A binder for the 50S ribosomal protein L7ae of an Oscillospiraceae bacterium faces a mixed chemical problem. The site consists of helices and short loops in which leucines lie beside arginines, so greasy surface must be covered without stranding charged groups away from water.

The target sequence is: MPNDRFLSLLGLARRAGKISLGFDSSVGSAIKKESALILTTKDISPKSMKELRYALTQCQVDIFEIPYDIDDMRSAVGKAVRIVSVNDGGFAAQARQLLNAVKGEE

The starting nanobody is: QVQLQESGGGLVQAGGSLRLSCAASGTSEIFEEMGWYRQAPGKERELVAGITRYLLIGYADSVKSRFTISRDNAKNTVYLQMNSLKPEDTAVYYCAAHYGPGGADEYWGQGTQVTVSS

Computed backbone of the complex, before any changes:
């Protein structure tokens, strides 16, 4: 856990007040146009993913699946959630860079 | 027995600069995150800048482009260079450190006063 750059970034974003946690808060942030990036854990159910995409139909925000589960999220942001919103362009850009590096290795 | 010691605070005129330092003692482990928070009288403590052990950085919107955070992992020390200071930057500045990203095992310094006069 402490050696993971992506999870460390999420912890910092949470302390900066730039993370919304869970389905309702994340959708709310996206509707308010405060969300720069939506993240979903790898263990999100197809049903939950479908509900999320439907809720975001009128929103222009990317959804990225991350290679972490709900337990990793609890460790990183202090709450067991499968959906979070990153509400800052700078944090979102760093998150995208780290995710692209991971996807490139797959 | 982990202790955080801030230094570098003081009185400065608006437009001036200060550099804060915070050294950790009582541990050989590298903190997952170190950062600076501030609290003005009658206000809640807010994050000013944070930096991970991997040098990923975040700033409060009010200080972006004016403040620069850095850390020296070998010295277990975090720095805050504060330029173009404004009276609204007046606060007690606290150093904080965390071993885990979820906020467990957090440590705080005693704080250092920064006063910016117009």
């Amino acid at each position: 856990m402490p050696n993971d750059r992506f999870l460390s970034l999420l912890g910092l974003a949470r302390r900066a007040g730039k993370i919304s946690l869970g389905f309702d808060s994340s959708v709310g942030s996206a509707i308010k146009k405060e969300s720069a990036l939506i993240l979903t854990t790898k263990d999100i159910s197809p049903k939950s993913m479908k509900e999320l995409r439907y809720a975001l139909t009128q929103c222009q925000v990317d959804i990225f699946e991350i290679p972490y589960d709900i337990d990793d999220m609890r460790s990183a942001v202090g709450k067991a959630v499968r959906i979070v919103s990153v509400n800052d362009g700078g944090f979102a850009a760093q998150a995208r860079q780290l995710l692209n590096a991971v996807k490139g290795e797959e | 027995q982990v202790q955080l010691q801030e230094s570098g605070g003081g009185l400065v005129q608006a437009g001036g600069s200060l550099r804060l330092s915070c050294a950790a003692s009582g541990t050989s482990e590298i903190f997952e995150e170190m950062g600076w928070y501030r609290q003005a009288p009658g206000k809640e403590r807010e994050l000013v800048a944070g930096i991970t052990r991997y040098l990923l950085i975040g700033y409060a919107d009010s200080v972006k482009s004016r403040f620069t955070i850095s850390r020296d992992n070998a010295k277990n020390t975090v720095y805050l260079q504060m330029n173009s200071l404004k009276p609204e930057d007046t606060a007690v500045y606290y150093c904080a450190a965390h071993y885990g990203p979820g906020g467990a095992d957090e440590y705080w310094g005693q704080g250092t006063q920064v006063t910016v006069s117009s």

Residues are numbered sequentially along each chain, without an antibody numbering scheme. Every structure and outcome described here is computed, and none is measured.

In the starting model, the nanobody's CDR1 reaches target S8, L12 and R15, while CDR2 lies along the target's N-terminal stretch and touches Q94. CDR3 meets target R15 and S75, and framework residues D61 and K64 pair with target K18 and D88.

The first trial makes G50A in CDR2, and computed binding goes down. Glycine and alanine both only graze target L12. The added methyl group gains no real packing, and the contacts leave the loss unexplained.

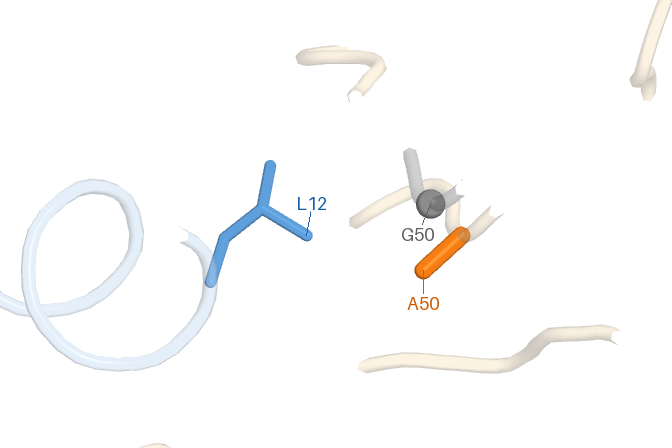
G50A beside target L12, with the old side chain in gray, the new one in orange and target residues in blue. These views use one predicted model apiece and draw its polar contacts as dashes; the description keeps to bonds found in a majority of the models.

With T52Q+Y54R, also in CDR2, computed binding falls sharply. Binder T52 rests against target S8, while Y54 covers target N3, D4 and R5 and hydrogen-bonds to the N3 backbone. The variant has no reliable pose. Placing arginine near target R5 may be costly, but the effects of the two edits cannot be separated.

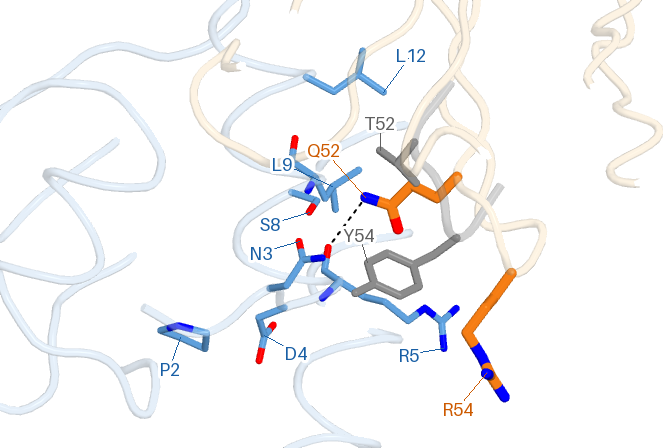
T52Q+Y54R with target N3, D4, R5 and S8 among the surrounding residues.

E33Y in CDR1 lowers computed binding. The glutamate lies against target L12 and R15 and forms a salt bridge with the arginine. Tyrosine is bulkier and uncharged, which may be why the model can no longer place the nanobody with confidence.

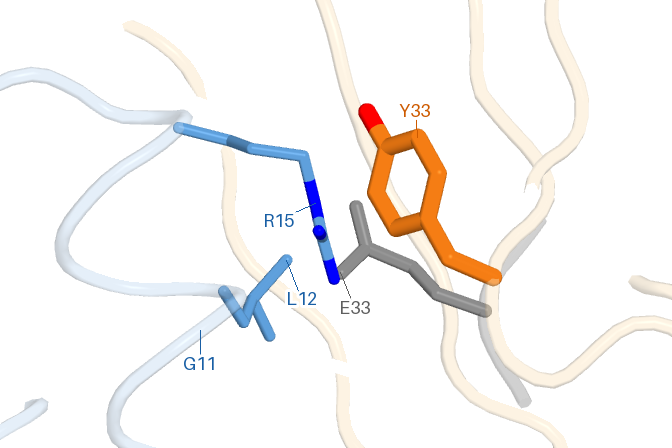
E33Y near target G11, L12 and R15.

E33S leaves computed binding about level. Serine gives up the packing and the salt bridge but hydrogen-bonds to target R15, which appears to suffice in this setting. The starting sequence remains the best design so far.

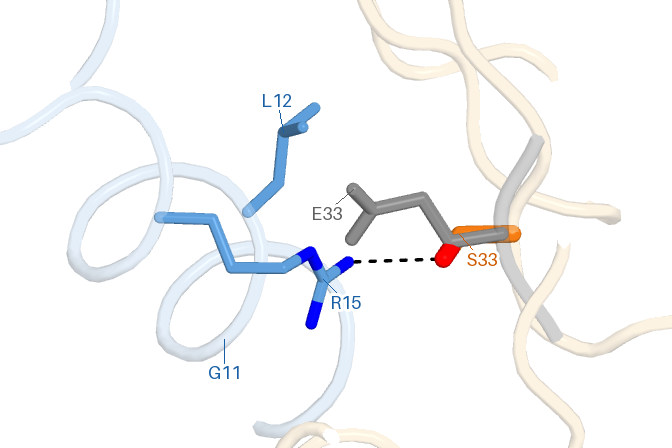
E33S near target G11, L12 and R15.

After H98V in CDR3, computed binding goes up. Histidine presses against target R15, whereas valine hardly reaches it, and binder E32 also stops packing against target S8. Added contact therefore cannot account for the gain. A smaller side chain may let CDR3 settle more comfortably around the arginine. H98V is carried forward.

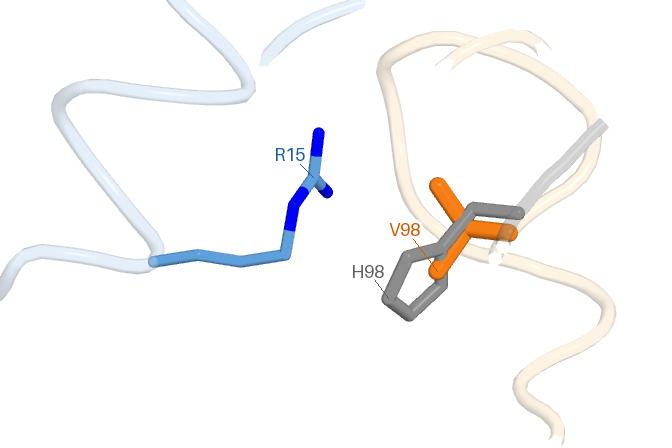
H98V beside target R15.

Y54Q+P101H sends computed binding far down. In the best design so far, binder Y54 covers target D4, R5 and S8, but glutamine keeps only R5. Binder P101 nestles against target L7 and A76, with a backbone hydrogen bond to R15. Histidine keeps L7 and gains packing and a hydrogen bond at target S8, but loses A76 and R15. Binder V98 now leans on R15, while the contacts of binder T52 with target L12 and binder K64 with target D88 disappear. The interface seems to shift broadly, and neither edit can be blamed alone.

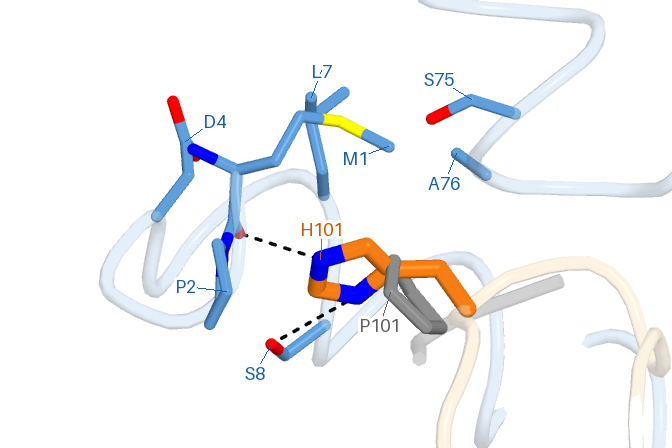
P101H with target L7, S8, S75 and A76 among its neighbors.

E33S is tried again, now alongside V98, and computed binding goes down. As before, a hydrogen bond to target R15 replaces the salt bridge and packing. Perhaps the glutamate matters more once H98 no longer supports that arginine. An edit that is neutral in one design need not be neutral in another.

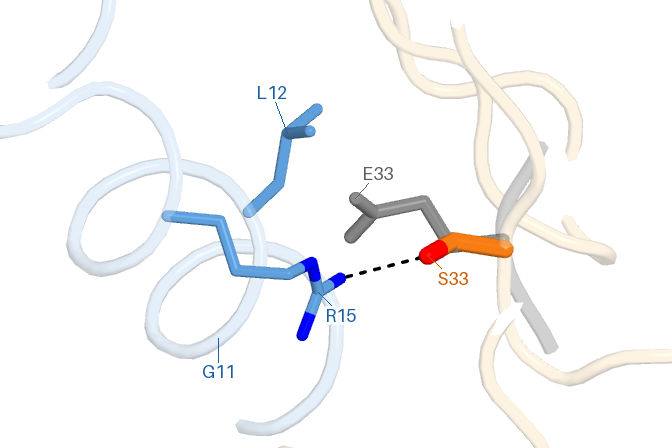
E33S in the V98 design, near target G11, L12 and R15.

The CDR2 pair T52K+L56H produces a large drop in computed binding. Binder T52 fits against target S8 and L12, and binder L56 against target R5 and L9. No dependable pose emerges for the variant. A long cation and a polar ring plausibly suit this leucine-rich helix poorly, though their separate costs are unknown.

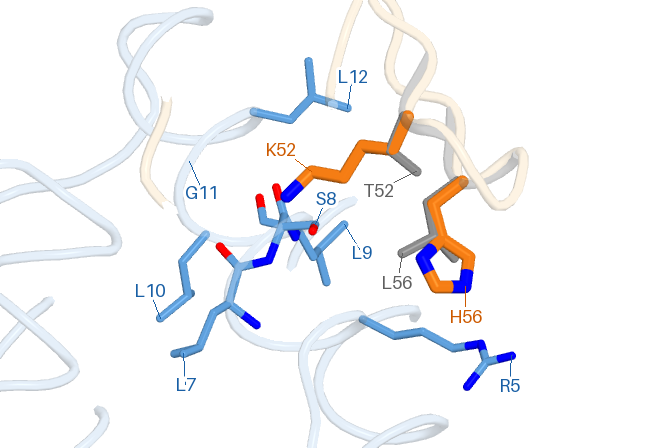
T52K+L56H laid onto the earlier design's pose, near target R5, S8, L9 and L12.

For L56Y+G103N, computed binding goes steeply down. Binder L56 again gives way to a ring beside target R5 and L9, and G103 in CDR3, which just brushes target R15, acquires a side chain. The resulting pose is uncertain, so crowding at either position is only a possibility.

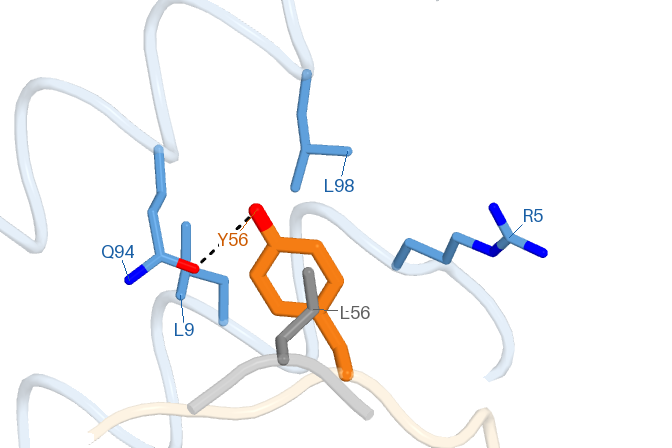
L56Y near target R5, L9, Q94 and L98.

E29R reverses a charge in CDR1, and computed binding declines. Neither side chain makes a lasting contact with the target. Contacts offer no explanation, although extra positive charge could be unwelcome near an arginine-rich site.

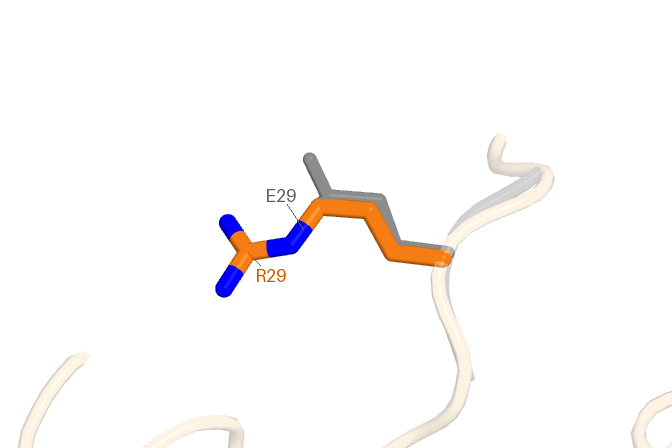
E29R, with no target residue close enough to be drawn.

Shortening the acid with E33D takes computed binding down. Aspartate keeps the salt bridge with target R15 and the contact with L12, but no longer packs along the arginine. Binder V98 moves against R15, P101 loses its hold on target R15 and A76, and K64 parts from target D88. Charge alone seems insufficient, since the shorter reach may pull the partners out of register.

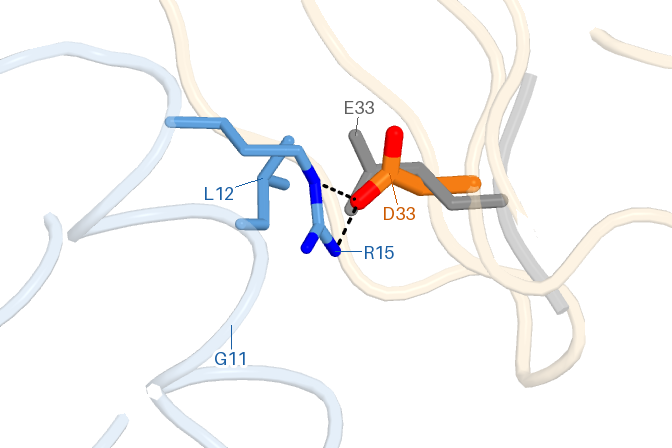
E33D near target G11, L12 and R15.

G58L in CDR2 brings a large fall in computed binding. The glycine sits just within reach of target L12 and F91. Those hydrophobic neighbors might appear to suit leucine, but the variant cannot be placed reliably, suggesting that there is too little room.

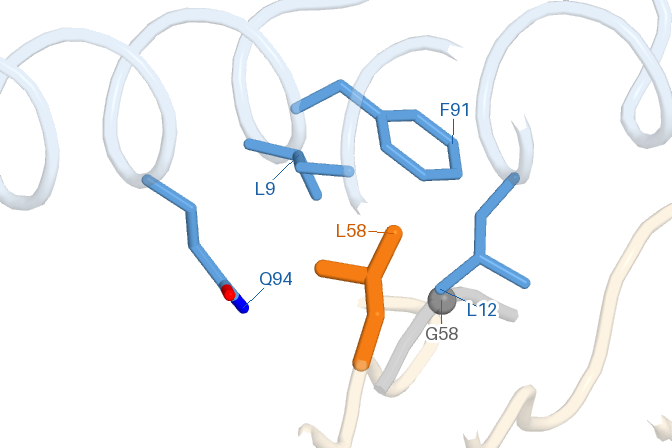
G58L among target L9, L12, F91 and Q94.

Computed binding under V98Y goes down. Tyrosine packs against target R15, which valine only skims, while binder P101 loses its backbone hydrogen bond to R15 and its contact with target A76. Both histidine and tyrosine thus fare worse than valine, suggesting that a ring here hinders the rest of CDR3.

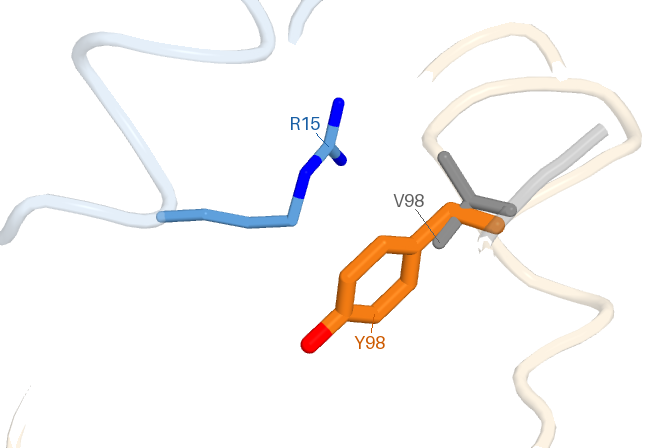
V98Y beside target R15.

G103S, too, reduces computed binding. Serine, like glycine, has only a faint contact with target R15, so the contacts do not show why. The loop may need glycine's backbone freedom.

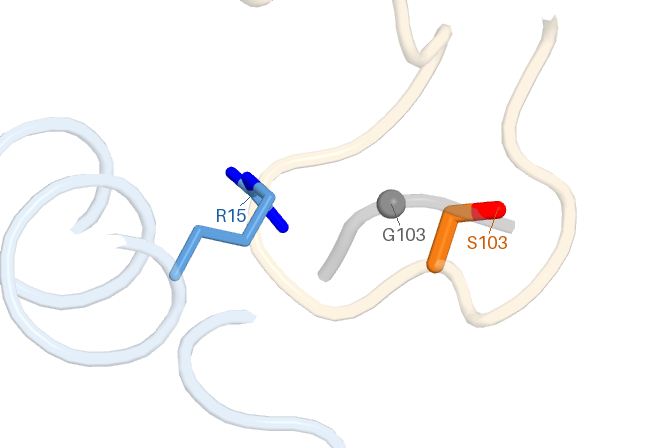
G103S beside target R15.

When E29R+G100D is tried, computed binding goes up. Binder R29 still makes no stable contact. In CDR3, G100 has none either, but D100 lightly touches target R15 and S75. Binder Y54 gains a hydrogen bond to the backbone of target D4, and P101 gains packing on target S8. Because E29R alone lowers computed binding in the same design, G100D is the likely source of the gain, perhaps by steadying the loop or bringing negative charge near R15. Both edits are carried forward.

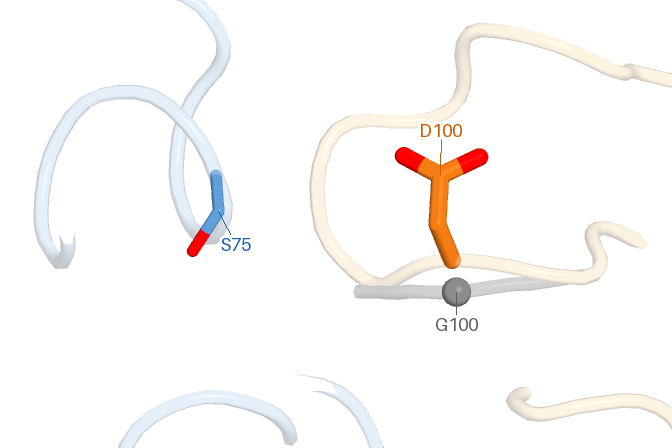
G100D beside target S75.

G102A in CDR3 raises computed binding. Alanine preserves the glycine's backbone hydrogen bonds to the main chain of target S75 and A76, and its backbone also bonds to target R14. A methyl group cannot form that bond itself, so it probably helps by restricting the loop to a suitable shape. This becomes the best design so far.

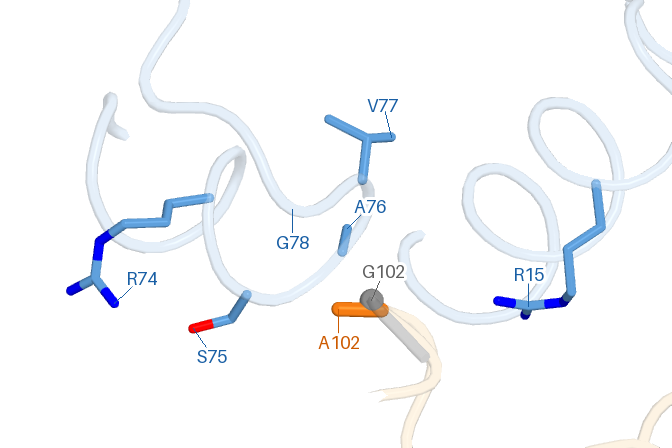
G102A near target R15, S75 and A76.

On retesting G50A in this design, computed binding again goes down. The contact with target L12 stays marginal, and binder E33 loses a hydrogen bond to the L12 backbone. The repeated loss suggests that even a methyl group disturbs the local fit, and G50 is retained.

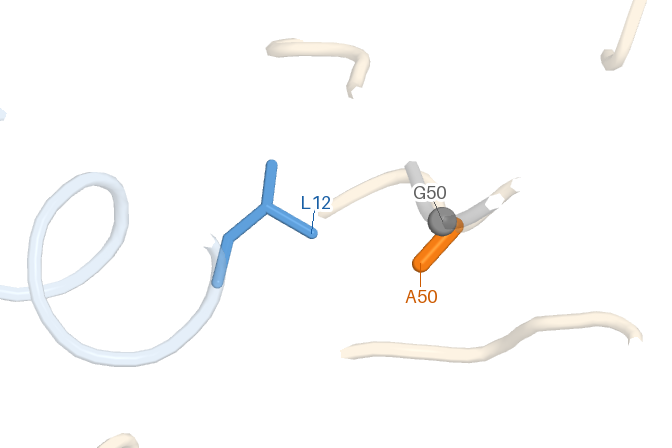
G50A in the design carrying A102, beside target L12.

The best design overall carries E29R+H98V+G100D+G102A. Its computed binding is far above that of the start, and its interface is predicted with confidence.

Its sequence is: QVQLQESGGGLVQAGGSLRLSCAASGTSRIFEEMGWYRQAPGKERELVAGITRYLLIGYADSVKSRFTISRDNAKNTVYLQMNSLKPEDTAVYYCAAVYDPAGADEYWGQGTQVTVSS

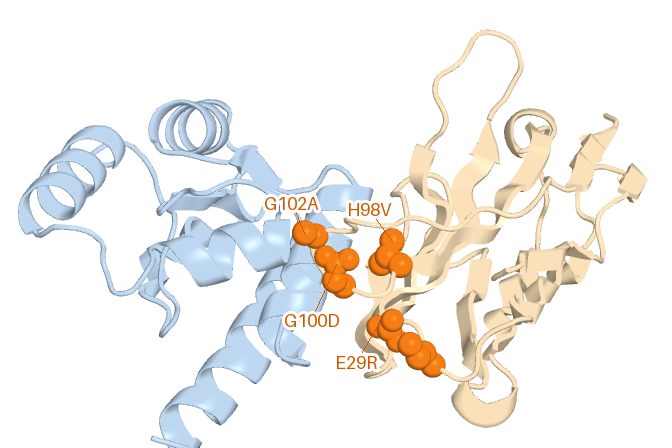
The final complex, with the target in pale blue, the nanobody in pale orange and side chains that differ from the start as orange spheres.

For this target, the predictions favor a glutamate at binder position 33, long enough to pack on target L12 and R15 while pairing with the arginine's charge. In CDR2, they favor keeping compact T52, aromatic Y54 and aliphatic L56 against the target's N-terminal loop and helix, although these were changed only in paired edits. Binder E32, L47, I57, D61 and K64 supply further contacts that no trial tests directly.

In CDR3, the predictions favor a small aliphatic residue at 98, aspartate at 100, proline at 101 and alanine at 102, an arrangement that presents the loop's backbone to target R14, R15, S75 and A76. Binder R29 is carried along without evidence that it helps. The edits to avoid are rings at binder positions 33 and 98, a shorter side chain at 33, and added bulk at glycines 50, 58 and 103.